The starting design is a helical minibinder of 92 residues, modelled against the putative ribosomal protein YlxQ from Bacillota. Its first and third helices face the target. All structures and binding effects described here are computational predictions, with no experimental measurement behind them.

Target sequence: MTPNKILSLLGMAQKAGKISGGAFQVEQSVKSKKARLVIISEDMSERSAKQYKDMCSYHKVPLVKYGDMESLGHAIGKEYRAAVAVNDAGFAESLLKLINASDNGGSRING

Starting binder sequence: DSPYRLAEEEFHKRLMELADRAQDVEEAVYYAIRKGSASRERIRRFLAQFSRISRQFAQLRRQARSPEDLEYIDRVERRIESITRLLRRLLR

A model of the two together, with the target as the first chain:
Amino acid sequence: MTPNKILSLLGMAQKAGKISGGAFQVEQSVKSKKARLVIISEDMSERSAKQYKDMCSYHKVPLVKYGDMESLGHAIGKEYRAAVAVNDAGFAESLLKLINASDNGGSRING
Amino acid sequence: DSPYRLAEEEFHKRLMELADRAQDVEEAVYYAIRKGSASRERIRRFLAQFSRISRQFAQLRRQARSPEDLEYIDRVERRIESITRLLRRLLR
Repeated sequence: MTPNKILSLLGMAQKAGKISGGAFQVEQSVKSKKARLVIISEDMSERSAKQYKDMCSYHKVPLVKYGDMESLGHAIGKEYRAAVAVNDAGFAESLLKLINASDNGGSRING
Repeated sequence: DSPYRLAEEEFHKRLMELADRAQDVEEAVYYAIRKGSASRERIRRFLAQFSRISRQFAQLRRQARSPEDLEYIDRVERRIESITRLLRRLLR
């Protein structure tokens, strides 16, 4: 409910039944061609991030980094989630635009 | 219509619930490792949770009727095995 539009939109997508959260569900969504966007947390290990990058590249699913395990988890009603898949084209397009426009990959967010 | 339709729906509900529980534990493991907060006691609790989940998958597997369901269960169990191996190394 904070001013963060991206996390709020993720929550809306979850309520609409359009989110797969967690490593296994994301893998299933990508491989079954349901995923339209994958978001991985910025605090994910390099090894895990590479695995997601390789999988999404192979299946031609856009991948972006955003947030952390706690913020992604909380946005979809979980304690922690390192990865989420957005299974709806409309939500995916809006999230991608917001993430790219916000440049939240570290340049504007201070800890 | 049939008892098969009802049994199939309940089977898939339980399968998805069990897979979701496995994911909750997996994500908690990743978080604990990332934050340096995976104490020996916490690792033992994670292992106990995975052991319980694996036993429930074994029970559910006996009810699986399609190759797709069996393959799904196999993939989740392989994931649990990999994480369990990591956790045991951390206890050394």

Along helix 1, the binder's D20 and D24 form salt bridges with target K78 and R81. Binder Q23, E27 and R34 hydrogen-bond to the target backbone, and Y31 lies against target M69, E70 and Y80. From helix 3, binder Y72, R75, V76 and R79 gather around target F24. Each round applies a set of swaps to the working design, the best binder so far, and is judged against it.

The first round tests L60->H + V76->A + R79->F. L60, on helix 2, has no stable contact with the target, while V76 and R79 touch target F24 and R79 also pairs with target E27. Predicted affinity is higher, and this becomes the working design. H60 stays clear of the target, A76 and F79 both meet target F24, and binder A19 joins them. A more hydrophobic setting for that ring may outweigh the lost salt bridge, although no swap is tested alone.

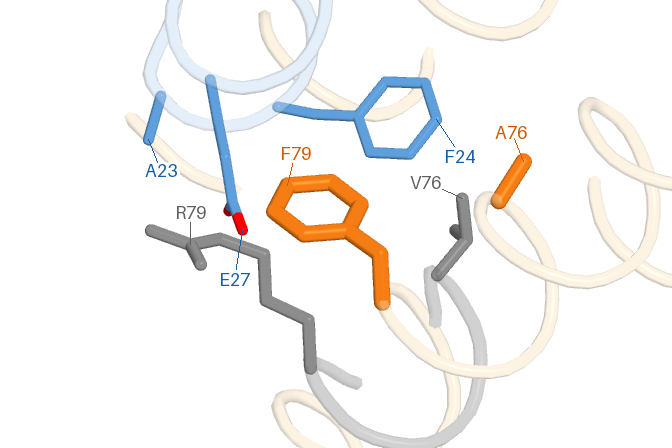
R79->F and V76->A beside target A23, F24 and E27, with old side chains in gray, new ones in orange and target residues in blue. Only one of the repeated predictions is pictured each time, with dashes for its possible hydrogen bonds; the text goes by what most predictions agree on, which may be fewer bonds.

Round 2 turns to helix 1 with M16->W + Q23->H + E27->D. The M16 backbone bonds to target Q25, Q23 to the backbone of target G21 and A23 through Q25, and E27 to that of target A82. Predicted affinity is much lower, and no reliable complex emerges. A rigid histidine may be unable to reproduce glutamine's hydrogen bonds, but the other swaps could also be responsible.

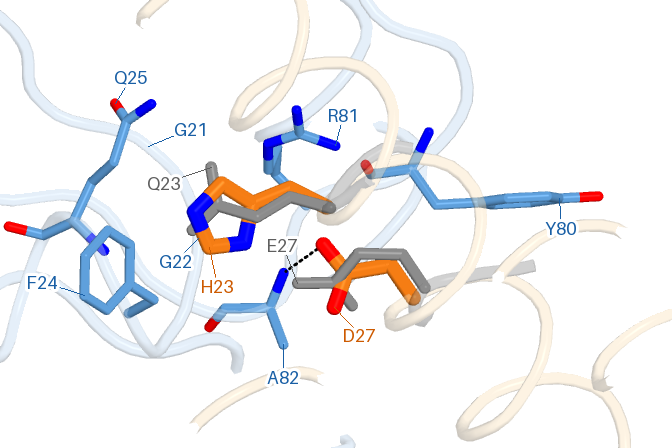
Q23->H and E27->D near target G21, G22, F24, Q25, Y80, R81 and A82.

In round 3, D24->E + R75->K + A76->P alters the partner of target K78 and R81 and both of two neighbors touching target F24, with R75 also bonding to target Q28. The result is far lower predicted affinity, with the binder's placement uncertain. Proline lacks the backbone NH that a helix needs, making it a natural suspect.

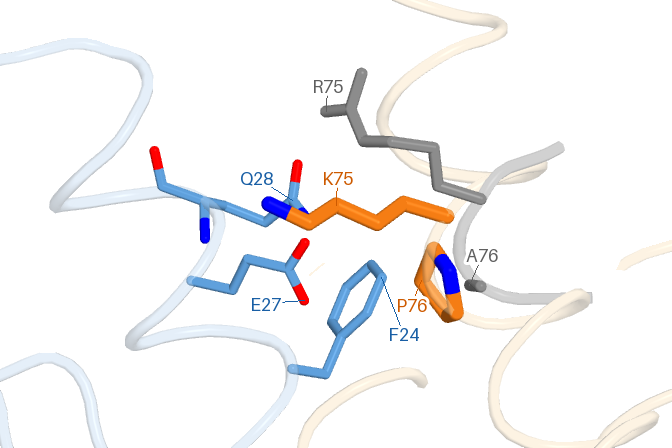
R75->K and A76->P overlaid on the earlier pose, with target F24, E27 and Q28.

Round 4, Y72->R + R75->K, replaces two residues that flank target F24. Predicted affinity drops sharply, and the model cannot settle on a binding mode. An aromatic ring and a guanidinium group both offer flat surfaces, and this pair may cover phenylalanine better than its replacements do.

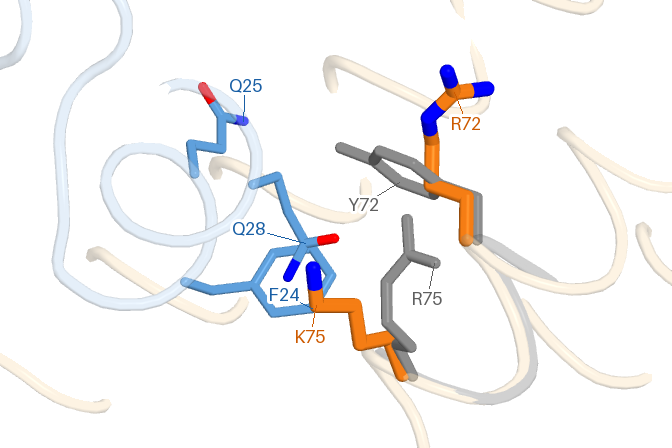
Y72->R and R75->K overlaid on the earlier pose, with target F24, Q25 and Q28.

Round 5 revisits the salt bridges to target K78 and R81 and the rim around target F24 with D24->S + Y72->F + R75->M. Predicted affinity is much lower, again without a trustworthy structure. Serine has no charge and methionine cannot replace arginine's hydrogen bond to target Q28, so lost polar contacts are a plausible cause.

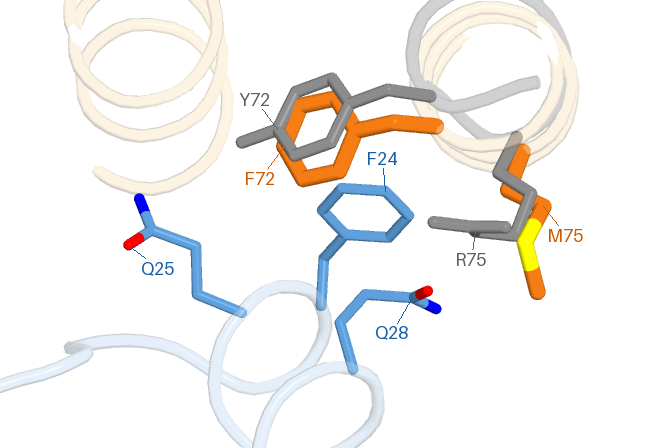
Y72->F and R75->M beside target F24, Q25 and Q28.

Round 6 brings Q23->D + Y31->H. Q23 lies along the target backbone from G21 to Q25, while Y31 bonds to target E70 and touches target Y80. Predicted affinity is much higher, and both swaps are carried forward. D23 bonds to the backbone of target A23, F24 and Q25 and to the Q25 side chain, and H31 bonds to target Y80. Those backbone groups begin a target helix, where exposed NH groups and the helix dipole suit a carboxylate. Such capping could explain the gain, though H31 may share the credit.

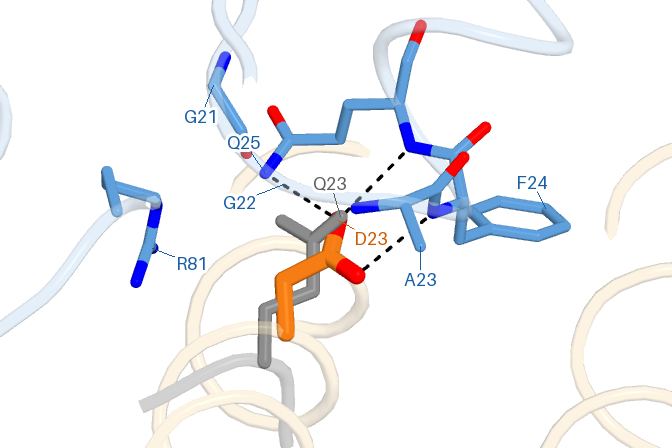
Q23->D beside target G21 through Q25 and R81.

The swaps of round 7 are A19->V + E27->R + F79->L. A19 and F79 contact target F24, and E27 rests against target Y80 and R81 while bonding to the A82 backbone. Predicted affinity falls steeply, leaving no dependable pose. The new arginine may be crowded or repelled by target R81, and the loss of the ring at 79 could add to this.

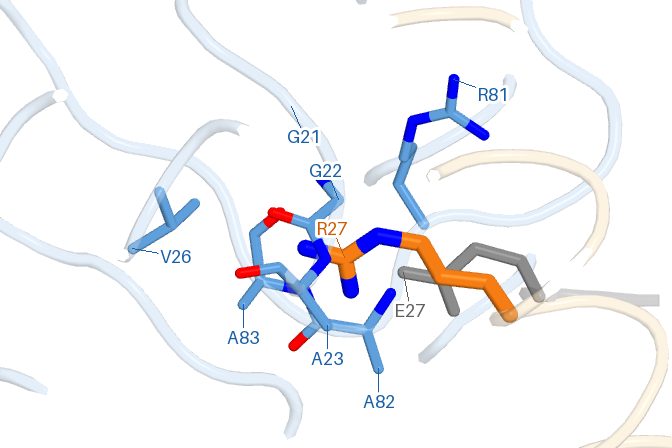
E27->R overlaid on the earlier pose, with target G21 through A23, V26 and R81 through A83.

Round 8 combines Y30->H + R75->Y + A76->P. Y30 bonds to the backbone of target S45 and touches target M69, and the other two border target F24. Predicted affinity is far lower, and the docking is unresolved. As in round 3, a proline in helix 3 coincides with the loss of R75, so their effects cannot be separated.

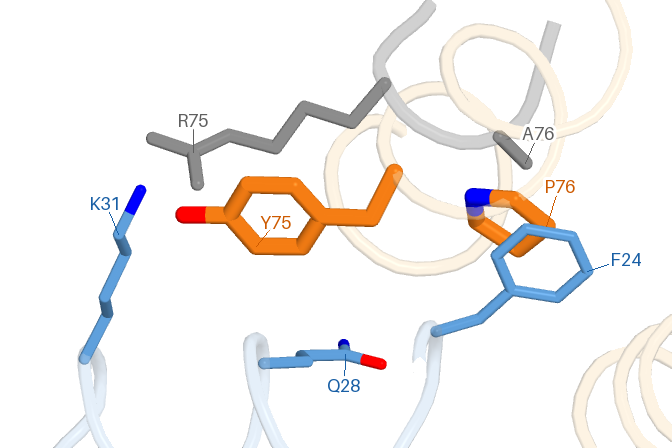
R75->Y and A76->P near target F24, Q28 and K31.

In round 9, D24->E + E27->R changes two acids facing the target loop that carries K78, Y80 and R81. This gives much lower predicted affinity and no credible complex. Lengthening one acid and reversing the other's charge probably spoils the fit to this basic loop.

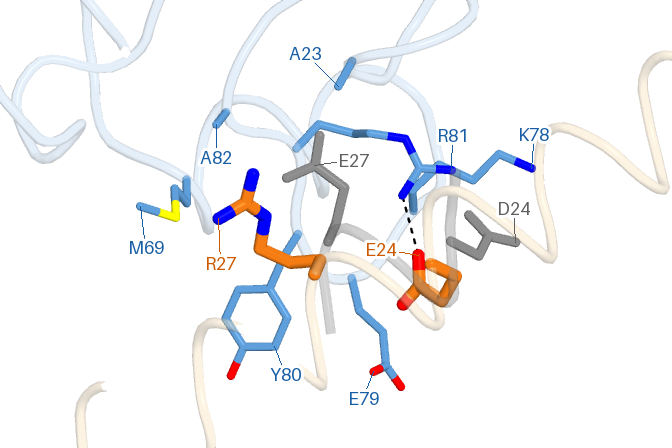
D24->E and E27->R near target A23, M69 and K78 through A82.

Round 10 tries D23->Q + A28->Q + A76->W. D23 caps the target helix, A28 only grazes target Y80, and A76 touches target F24. Predicted affinity is lower. Q28 and W76 make contact with target Y80 and F24 respectively, but Q23 keeps only some of the aspartate's hydrogen bonds, and binder D20 loses its bridge to target R81. The result fits a preference for an acid at 23, without isolating it.

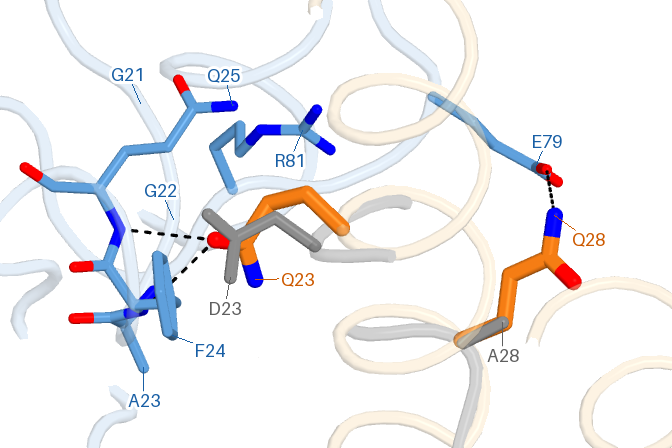
D23->Q and A28->Q near target G21 through Q25, E79 and R81.

Round 11 is E26->D + R34->H, where E26 brushes target A23 and R34 bonds to the backbone of target D43. Predicted affinity is essentially unchanged, and the working design stays. D26 remains peripheral and H34 just reaches target S45, suggesting that the lost bond contributes little.

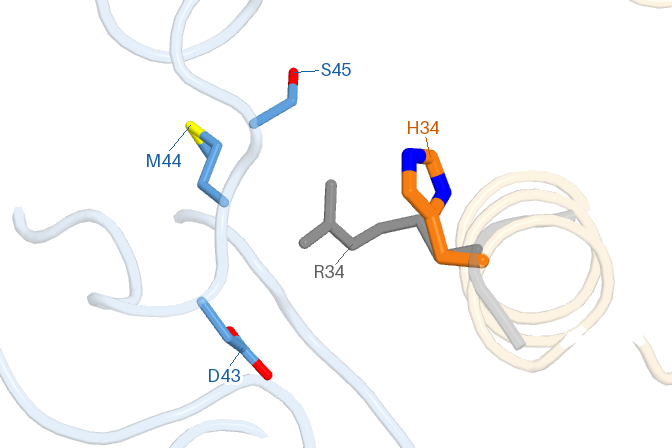
R34->H beside target D43, M44 and S45.

Round 12 takes the helix cap and its neighbor near target A23 through D23->E + E26->L. Predicted affinity is markedly lower. E23 keeps the backbone bonds but not the one to the target Q25 side chain, and L26 finds no lasting partner. Binder E27 and Y30 also lose their bonds to the target backbone. The longer cap may displace helix 1, although the leucine could be involved too.

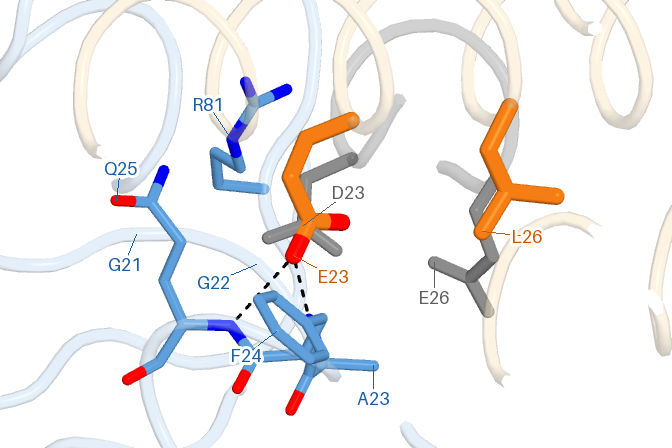
D23->E and E26->L near target G21 through Q25 and R81.

Round 13 introduces A19->V + Y30->A + I80->V. A19 touches target F24, Y30 reaches target S45 and M69, and I80 has no regular target contact. With higher predicted affinity, this becomes the working design. V19 meets both F24 and Q25 of the target, while A30 and V80 make no persistent contact. Valine may fill the edge of the F24 site better, and its presence here suggests that it was not the main problem in round 7.

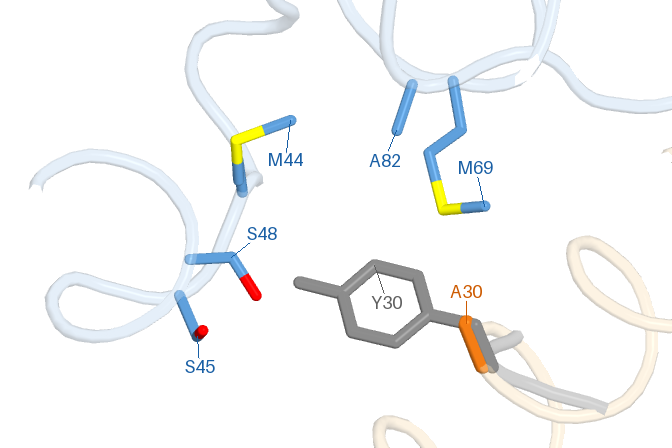
Y30->A near target M44, S45, S48, M69 and A82.

In round 14 the swaps are D20->L + D24->N + E26->D. D20 engages target Q25, K78 and R81, D24 pairs with target R81, and E26 skims target A23. Predicted affinity is much lower. L20 hardly reaches its former partners, N24 keeps only a hydrogen bond to target R81, and D26 stays marginal. Since E26->D was tolerated in round 11, the lost salt bridges are the likely cause.

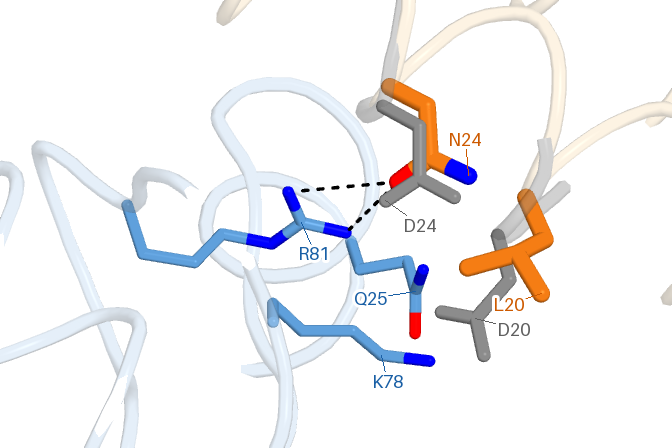
D20->L and D24->N beside target Q25, K78 and R81.

Round 15 applies D23->E + E27->G + R34->F to the cap, the residue against target Y80 and R81, and an arginine now only loosely near target D43. Predicted affinity stays about level, so nothing is kept. E23 holds the backbone bonds, G27 gives up most contact, and F34 leans on target D43. Glutamate can therefore serve at 23 in some settings, perhaps because a smaller residue at 27 makes room.

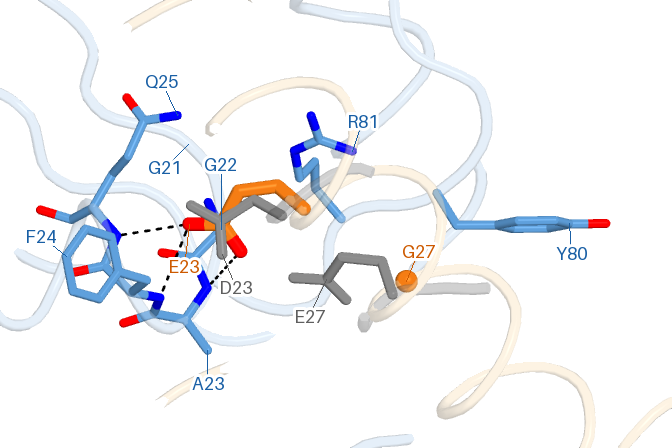
D23->E and E27->G near target G21 through Q25, Y80 and R81.

Round 16 joins E26->D + E27->A + R34->H. E26 and R34 are at the fringe, and E27 still touches target Y80 and R81 and bonds to the A82 backbone. Predicted affinity is higher, and all three are adopted. A27 sits against target Y80, H34 bonds to the backbone of target D43, and binder A30 meets target M69, while D26 remains marginal. The other two swaps were neutral on an earlier design, which points toward A27. A small, helix-favoring residue may fit closely here without the cost of burying a charge.

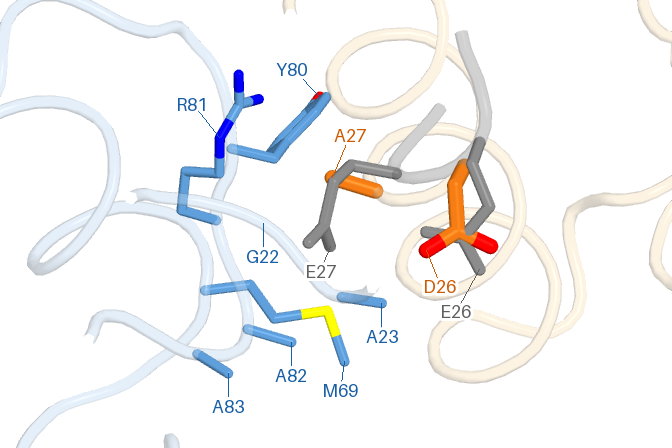
E27->A and E26->D near target G22, A23, M69 and Y80 through A83.

Round 17 makes V19->S + D24->G + F79->N, changing two hydrophobic neighbors of target F24 and the acid paired with target R81. Predicted affinity is far lower. The binder shifts: S19 still touches target F24, but N79 loses contact, G24 forms no salt bridge, and D23 lets go of the F24 backbone. Weakening two anchors together probably accounts for the movement.

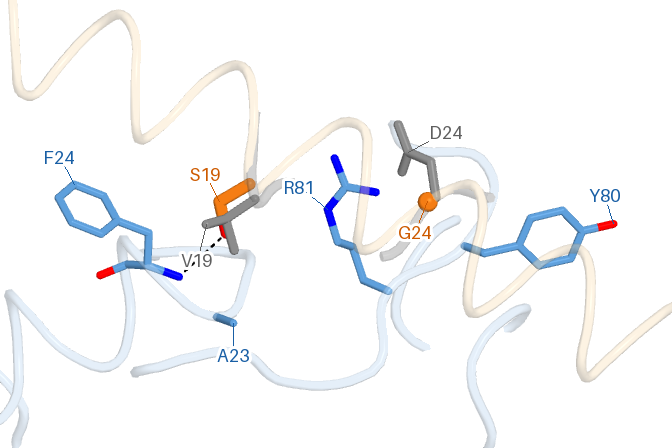
V19->S and D24->G, with the old binder overlaid on the new pose, near target A23, F24, Y80 and R81.

Round 18 tests A28->I + R75->V. A28 lightly contacts target Y80, and R75 touches target F24 and bonds to target Q28. Predicted affinity declines greatly. The binder adopts a different pose, with V75 against target L9 and F91 and I28 out of contact. Losing the arginine may release helix 3, though added bulk at 28 could also disturb the fit.

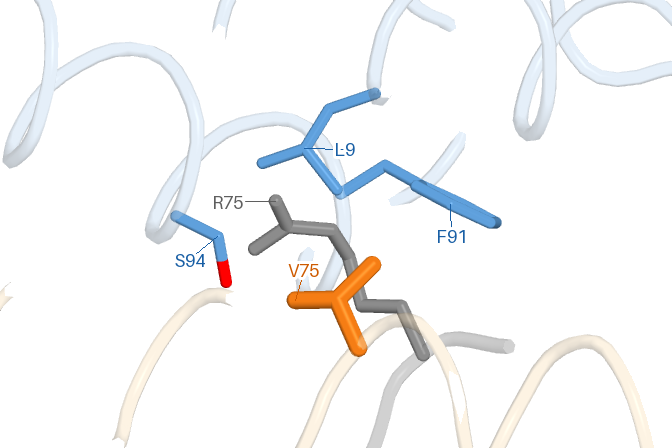
R75->V, with the old binder overlaid on the new pose, near target L9, F91 and S94.

The best design overall is that of round 16, which accumulates the swaps of rounds 1, 6, 13 and 16 and has much higher predicted affinity than the start.

Final binder sequence: DSPYRLAEEEFHKRLMELVDRADDVDAAVAHAIHKGSASRERIRRFLAQFSRISRQFAQHRRQARSPEDLEYIDRAERFVESITRLLRRLLR

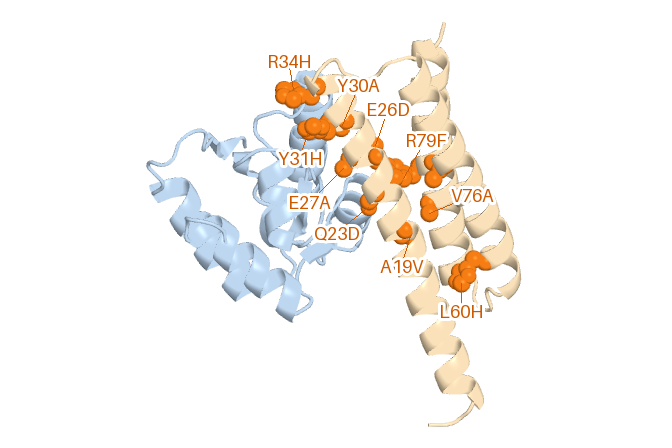
The final complex, with the target in pale blue, the binder in pale orange and the side chains that differ from the start as orange spheres.

The predictions favor a binder that surrounds target F24, caps the helix on which it sits, and complements the basic loop nearby. Around F24, they favor V19, a small A76, aromatic Y72 and F79, and R75 reaching to target Q28. The cap at binder position 23 is best served by an acid, preferably aspartate, and target K78 and R81 by aspartates at 20 and 24. Facing target M69 and Y80, alanines at 27 and 30 and histidine at 31 fit well, while position 34 is more permissive.

The changes to avoid are neutralizing the acids at 20 and 24, placing arginine at 27, putting proline in helix 3, and removing hydrophobic cover from target F24. Every variant that replaces D24 or R75 has much lower predicted affinity. Because the swaps always come in groups, these preferences remain inferences about individual positions.